Scientist: The target is a STAS domain-containing protein from Actinomycetes: MTAVVWAGPGIELSIDSAGREATIRGQVGVRTVPELRAHLQRLLAAGEGDLVLHLRDAEVADATGLGVLVGLHHRARRQNRRLVIAEASERLERLMRITRLHLVLARVDTMSIGGPVPQVSGRLPQMPPMPPPPR

The starting design is a 79-residue minibinder: SEEIVDEYEKYFKAMAGQPDELLKELQEEAKEKFMKDNGVKEDDPDLQELLKLVKQIFAFYLKTGDKDYVRWFSPIQYA

Backbone model:
């Protein structure tokens, strides 16, 4: 089945026995992201093939959680592997859409359509190059 | 490639050292360009959320040094 491999303040990370499907439950934010990121990297390194994330019960309210997904996606790509998002909350779906990450991150839905990952090279989304706000 | 990410990190650090008035002006210019390119108005709820997320990304990068948040702005994510 699955086993919890790490728990933080209001958050839990588990993995299936094959090491291919991870589940995040709880609060993904500034307090939990550094450790969550490290543990996800360890799970990716320990496994083979695609790493599937189940995020239906993950509370990703802001960009700090999205950065974890971006970083893990990049690390998987460098190994010719994919990070695949299986389920996501409505909030996370919206955040991925407004940030254009839905064009980058592989989804289970896109695996069943012709072409597993959208081609974005040559037609970059209009992600604004907004300067950061003052501290 | 990491060279592109390093250039974006250099840019982020340079922007963090600028006066607040200049940063506000640059943000307004970027917002106006985004609105024009995407056909959205200033009160668009997705635009307002995106502006908030950009602020969070920068703040978290400054707090942690986590280059994954610089990589977000790099075109390498979309190539």
């Amino acid at each position: 089945m699955t086993a919890v491999v790490w728990a933080g303040p209001g958050i839990e990370l588990s993995i299936d026995s094959a090491g291919r499907e991870a589940t995040i439950r709880g609060q993904v934010g500034v307090r939990t992201v550094p450790e969550l990121r490290a543990h996800l990297q360890r799970l990716l390194a320990a496994g083979e093939g695609d790493l599937v994330l189940h995020l239906r019960d993950a509370e990703v309210a802001d960009a700090t959680g999205l950065g974890v997904l971006v970083g893990l996606h990049h690390r998987a790509r460098r190994q010719n592997r994919r990070l695949v998002i299986a389920e996501a909350s409505e909030r996370l779906e919206r955040l991925m859409r407004i940030t254009r990450l839905h064009l980058v991150l592989a989804r289970v839905d896109t695996m069943s359509i012709g072409g597993p990952v959208p081609q974005v090279s040559g037609r970059l989304p209009q992600m604004p190059p907004m300067p950061p706000p003052p501290r | 490639s990491e060279e592109i990410v390093d250039e974006y990190e250099k840019y982020f650090k340079a922007m963090a050292g600028q006066p607040d008035e200049l940063l506000k002006e640059l943000q307004e210019e970027a917002k106006e360009k985004f609105m024009k390119d995407n056909g959205v108005k200033e009160d668009d709820p997705d635009l307002q959320e995106l502006l908030k997320l950009v602020k969070q990304i920068f703040a978290f990068y400054l707090k942690t040094g986590d280059k994954d948040y610089v990589r977000w702005f790099s075109p390498i994510q979309y190539a």

Where do they meet?

Colleague: Binder helices 3 and 4 cover a nonpolar target patch including Ala63, Leu66, Val70, Ile98 and Leu101, bordered by Arg37, Arg91, Arg94 and Arg100. The target's proline-rich tail also lies against the binder. Every structure and outcome here is computed, with nothing measured.

Scientist: Call the best design so far the parent. What about binder swaps Tyr11Trp and Gln56Tyr? Tyr11, in helix 1, grazes the tail; Gln56, in helix 3, touches target Asp62 and hydrogen-bonds to Ala63's backbone.

Colleague: That step ranks worse. No reliable pose emerges, but a rigid tyrosine may be unable to reproduce glutamine's hydrogen bond.

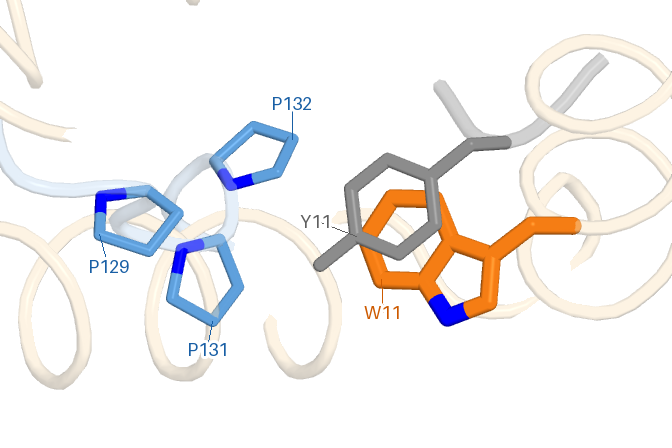
Tyr11Trp is overlaid on the parent's pose near target Pro129, Pro131 and Pro132, with the old side chain gray, the new orange and the target blue. These views use one predicted model apiece and draw its polar contacts as dashes; the discussion ignores those that don't recur across predictions.

Scientist: And Lys31Met with Trp72Ser? Lys31, in helix 2, brushes target Met130, while Trp72, in helix 4, rests against Leu66, Thr99, Leu101 and Met127.

Colleague: The calculation strongly disfavors the pair. Placement is uncertain, though small, polar serine would probably leave that greasy patch uncovered.

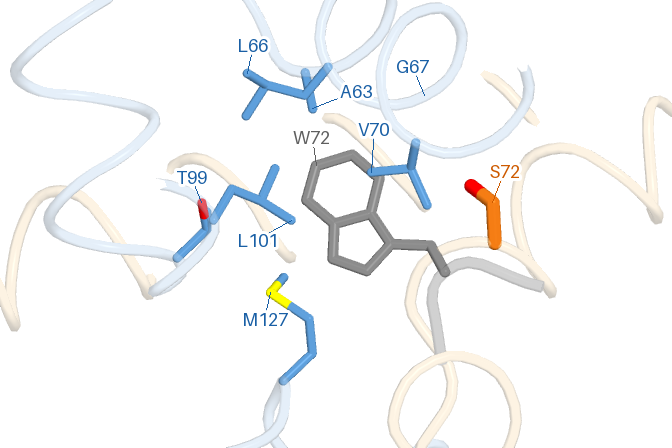
Trp72Ser is shown with target Leu66, Thr99, Leu101 and Met127.

Scientist: What of Leu26Ile and Asp68Gly? Leu26, in helix 2, touches target Pro131; Asp68, in helix 4, meets Gly71 and forms a salt bridge with Arg37.

Colleague: The ranking is about level, so the parent stays. Ile26 keeps its contact, while Gly68 has no lasting partner. The pose shifts, bringing binder Tyr8 and Tyr11 against the tail, which may offset the lost bridge.

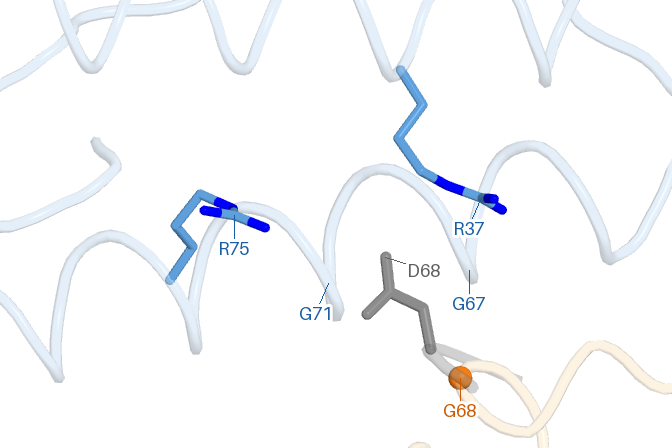
Asp68Gly is shown with target Arg37 and Gly71.

Scientist: Take Asp46Lys with Glu49Tyr, in helix 3. The acids pair with target Arg94 and Arg91 respectively, and both touch Ile98.

Colleague: This is a far poorer predicted binder, with no dependable pose. Removing both acids and setting a positive lysine near arginines plausibly turns attraction into repulsion.

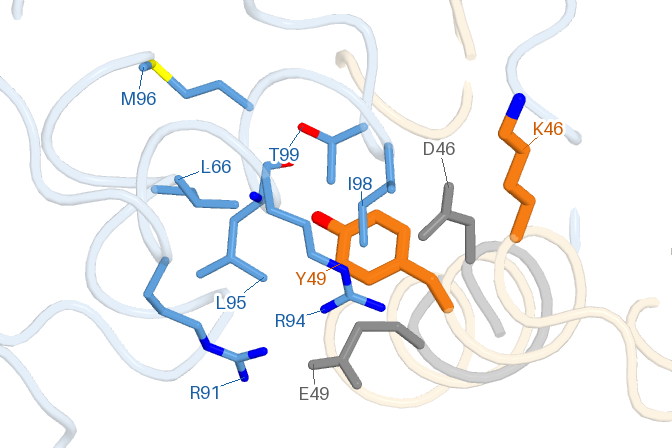
Asp46Lys and Glu49Tyr are overlaid on the parent's pose near target Arg91, Arg94 and Ile98.

Scientist: In the same helix, Lys55 and Phe58 lean on target Pro133 and Pro132. How do Lys55Leu and Phe58Leu fare?

Colleague: They rank worse, and the new contacts are unclear. Aromatic rings stack well on proline, so losing phenylalanine could matter, though neither swap is isolated.

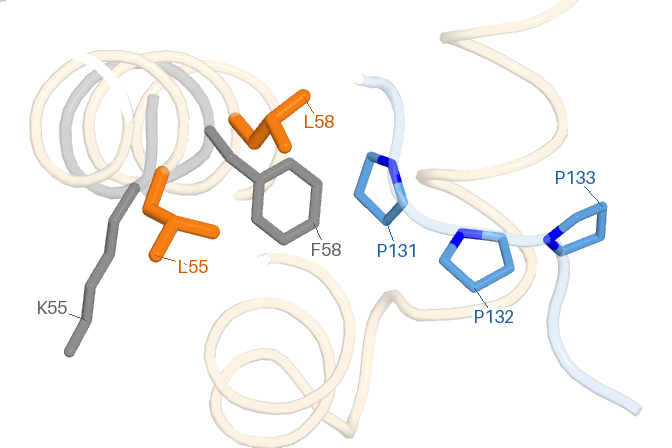
Lys55Leu and Phe58Leu appear beside target Pro131, Pro132 and Pro133.

Scientist: What about Asp20Leu and Asp46Gln? Asp20, in helix 2, touches target Pro134, and Asp46 bridges to Arg94.

Colleague: Binding is less likely, by the model, which settles on no clear arrangement. Glutamine is polar but neutral, so the missing negative charge may be the cost.

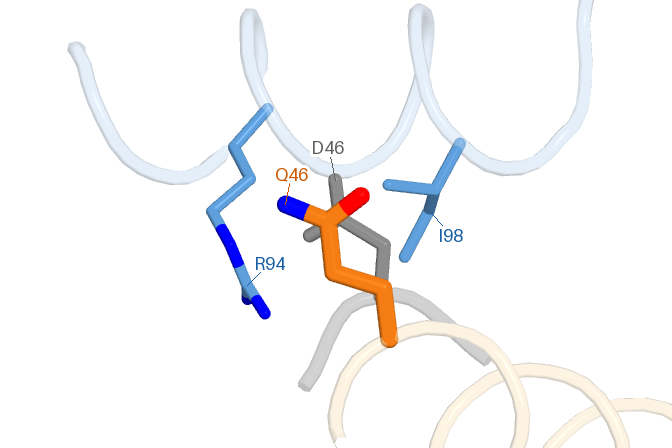
Asp46Gln is overlaid on the parent's pose near target Arg94 and Ile98.

Scientist: And Asn38Trp with Gln56Lys? Asn38, in helix 2, hydrogen-bonds to target Arg100, as Gln56 does to Ala63's backbone.

Colleague: The step is computed to be unfavorable. Without a trustworthy pose, I can only suggest that neither replacement preserves its amide's hydrogen-bond geometry.

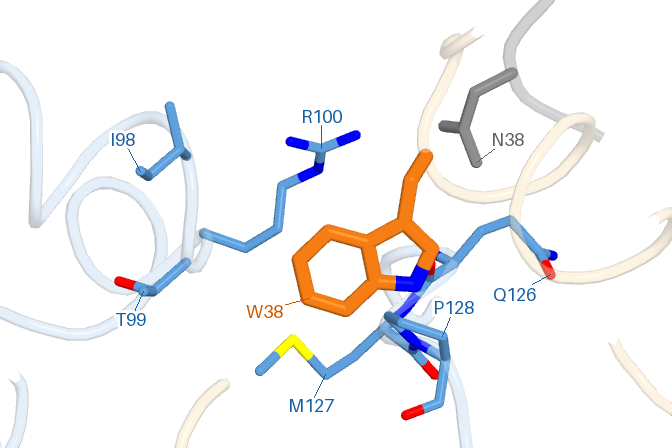
Asn38Trp is overlaid on the parent's pose near target Arg100 and Gln126.

Scientist: Consider Leu62Phe and Asp66Leu. Leu62, in helix 3, has no regular target partner; Asp66, in the following loop, pairs with target Arg37.

Colleague: The variant ranks worse and cannot be placed reliably. Leucine cannot form that salt bridge, although the bulkier phenylalanine might also disturb the binder itself.

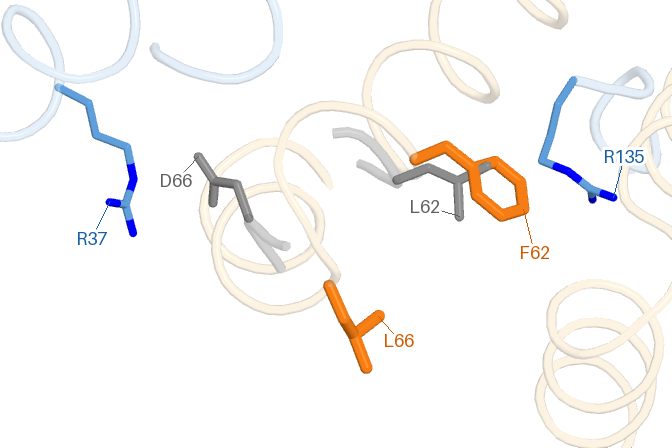
Leu62Phe and Asp66Leu are overlaid on the parent's pose with target Arg37 and Arg135.

Scientist: How about Leu53Trp and Lys55Asp? Leu53, in helix 3, nestles among target Asp62, Ala63, Leu95 and Ile98, while Lys55 meets Pro133.

Colleague: The calculation disfavors them. The geometry is unresolved, but tryptophan may be too large for the space leucine fills.

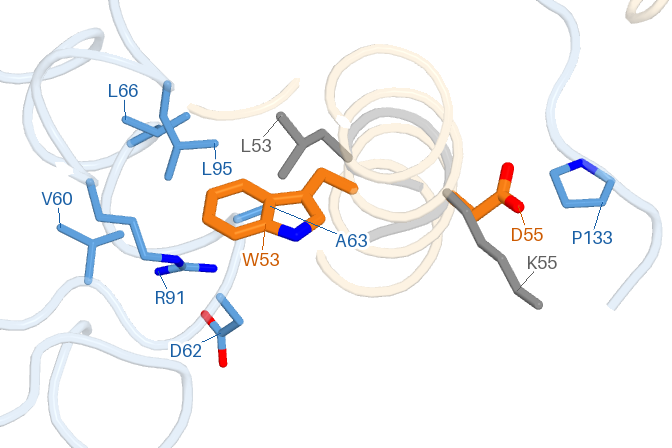
Leu53Trp and Lys55Asp are shown with target Ala63, Leu95 and Pro133.

Scientist: And Asp46Val with Tyr69Ile? Asp46 pairs with target Arg94; Tyr69, in helix 4, covers Thr64 and Gly67 and hydrogen-bonds to Thr64's backbone.

Colleague: These rank far worse, with no convincing pose. Neither new side chain can make those polar interactions, so two separate anchors probably go together.

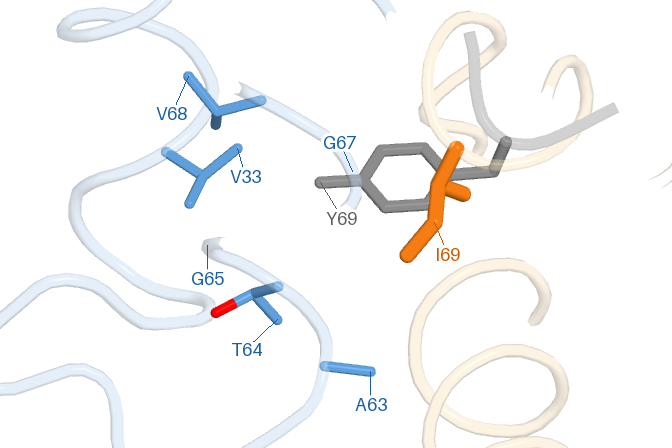
Tyr69Ile appears beside target Thr64 and Gly67.

Scientist: What do Lys31Ala and Leu51Lys do? Lys31 only skims target Met130, whereas Leu51, in helix 3, presses against it.

Colleague: They give a poorer predicted binder whose position is uncertain. Charged lysine is presumably a worse neighbor for methionine than leucine is.

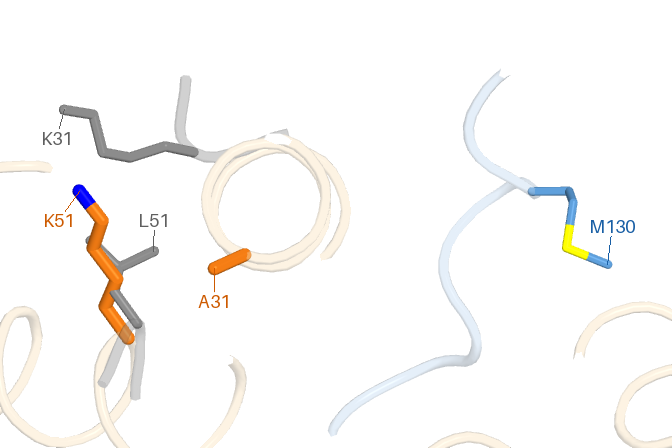
Lys31Ala and Leu51Lys are shown with target Met130.

Scientist: Then Asp20Val and Gln56Val, where the old residues meet target Pro134 and the Asp62–Ala63 stretch, respectively?

Colleague: Worse in rank, again without a settled pose. Tyrosine, lysine and valine at binder position 56 all accompany a drop, suggesting that glutamine's hydrogen bond matters, though each comes with another swap.

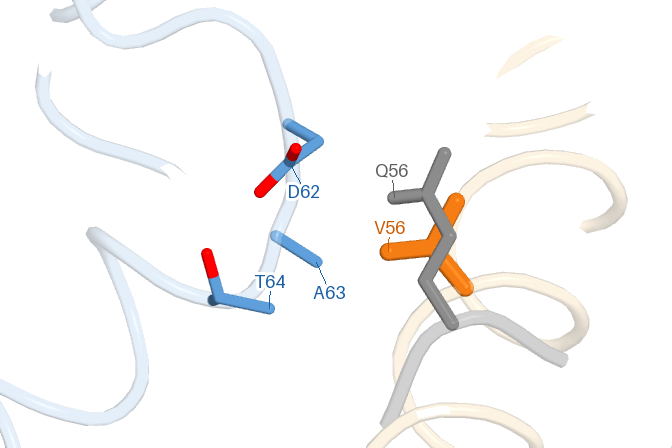
Gln56Val appears beside target Asp62, Ala63 and Thr64.

Scientist: What about Phe34Val with Trp72Tyr? Phe34, in helix 2, lightly contacts target Arg100 and Gln126; Trp72 covers the patch around Leu66.

Colleague: The pair is computed to be unfavorable, so the starting design remains the parent. Its contacts are uncertain, but tyrosine's hydroxyl may suit that nonpolar surface poorly.

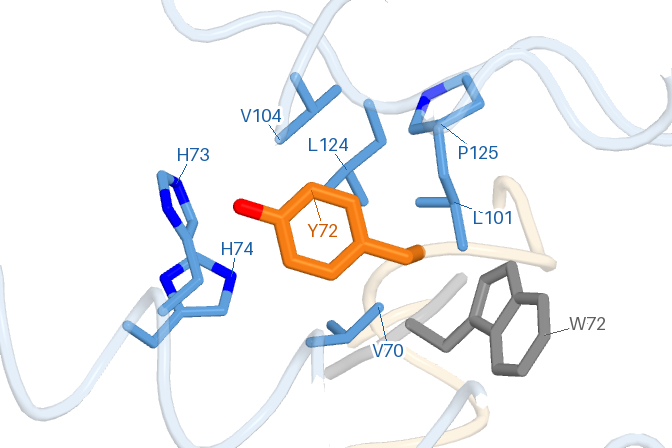
Trp72Tyr is shown with target Val70, His74 and Leu101.

Scientist: And Tyr8Leu with Pro75Ile, in helices 1 and 4? Neither old residue touches the target consistently.

Colleague: This ranks far better and becomes the parent. Ile75 reaches target Arg100 and Val104, while Leu8 has no stable contact. In the shifted pose, binder Leu50 meets target Ile98, and binder Leu53 and Trp72 gain interactions with Thr99, although Glu49 loses its bridge to target Arg91. Replacing proline may both steady the helix and add nonpolar surface, but either swap could contribute.

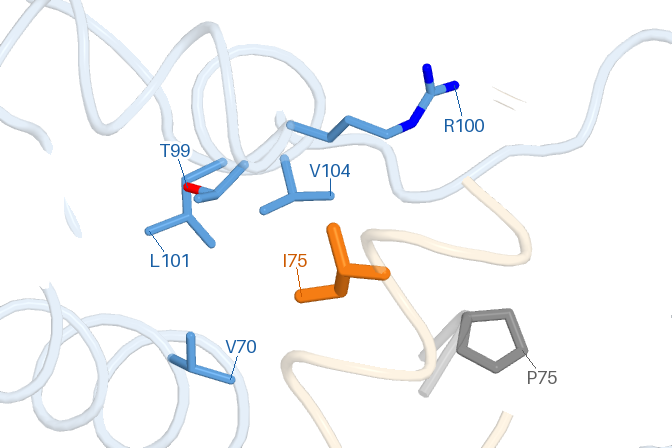
Pro75Ile is shown near target Arg100, Leu101 and Val104, with the old binder laid onto the new pose.

Scientist: On that parent, what of Glu29Met and Trp72Leu? Glu29, in helix 2, lacks a steady partner. Trp72 now touches target Ala63, Leu66, Gly67, Val70 and Leu101, and hydrogen-bonds to Thr99.

Colleague: The calculation favors this step, and both swaps carry forward. Leu72 sits against target Leu66, Val70 and Leu101, while Met29 makes no lasting contact. The pose moves again: binder Glu49 regains target Arg91, and binder Glu7 and Gln18 reach the tail, though Tyr69 loses its hydrogen bond to target Thr64. Unlike serine or tyrosine, leucine is wholly nonpolar, which may matter more here than size, although the parent and accompanying swaps differ.

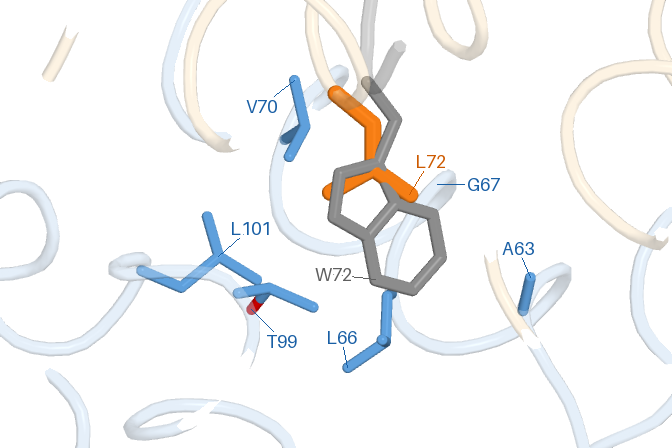
Trp72Leu appears with target Leu66, Val70, Thr99 and Leu101.

Scientist: How about Phe34Val with Ala79Trp? Phe34 now grazes target Ile98, and terminal Ala79 rests on Arg100, hydrogen-bonding through its own backbone.

Colleague: The rank hardly changes, so neither is kept. Val34 has no steady contact. Trp79 retains the backbone bond and reaches target Leu103, Val104 and Pro118. Other contacts come and go, without clearly explaining why the added packing brings no gain.

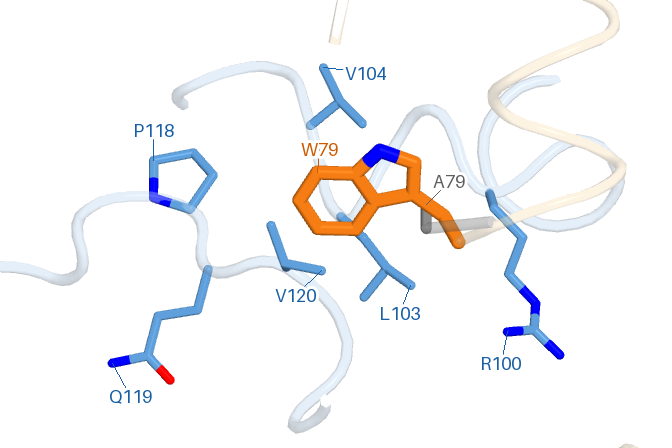
Ala79Trp is shown with target Arg100, Leu103, Val104 and Pro118.

Scientist: Which design is best overall?

Colleague: The one carrying Tyr8Leu, Glu29Met, Trp72Leu and Pro75Ile ranks far better than the start, with a confidently predicted interface: SEEIVDELEKYFKAMAGQPDELLKELQEMAKEKFMKDNGVKEDDPDLQELLKLVKQIFAFYLKTGDKDYVRLFSIIQYA

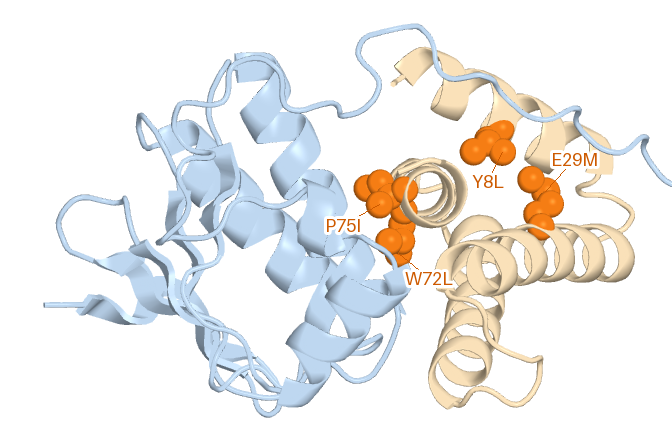
The whole final complex shows the target pale blue, the binder pale orange and the swapped side chains as orange spheres.

Scientist: So what does this target want from a binder?

Colleague: The predictions favor an aliphatic center: binder Leu50, Leu53, Leu72 and Ile75 against the target surface formed by Ala63, Leu66, Val70, Ile98, Leu101 and Val104. Around it, they favor acids at binder positions 46, 49 and 66, facing target Arg94, Arg91 and Arg37, glutamine at 56 for Ala63's backbone, and tyrosine at 69 against Thr64. Binder Leu8, Tyr11 and Met15 give the tail a largely nonpolar resting place, while positions 68 and 79 seem more tolerant.

Because the swaps come in pairs, these preferences are inferences. They argue against removing the charge at 46 or 66, replacing the amide at 56, crowding 53, putting a hydroxyl-bearing side chain at 72, or leaving proline at 75.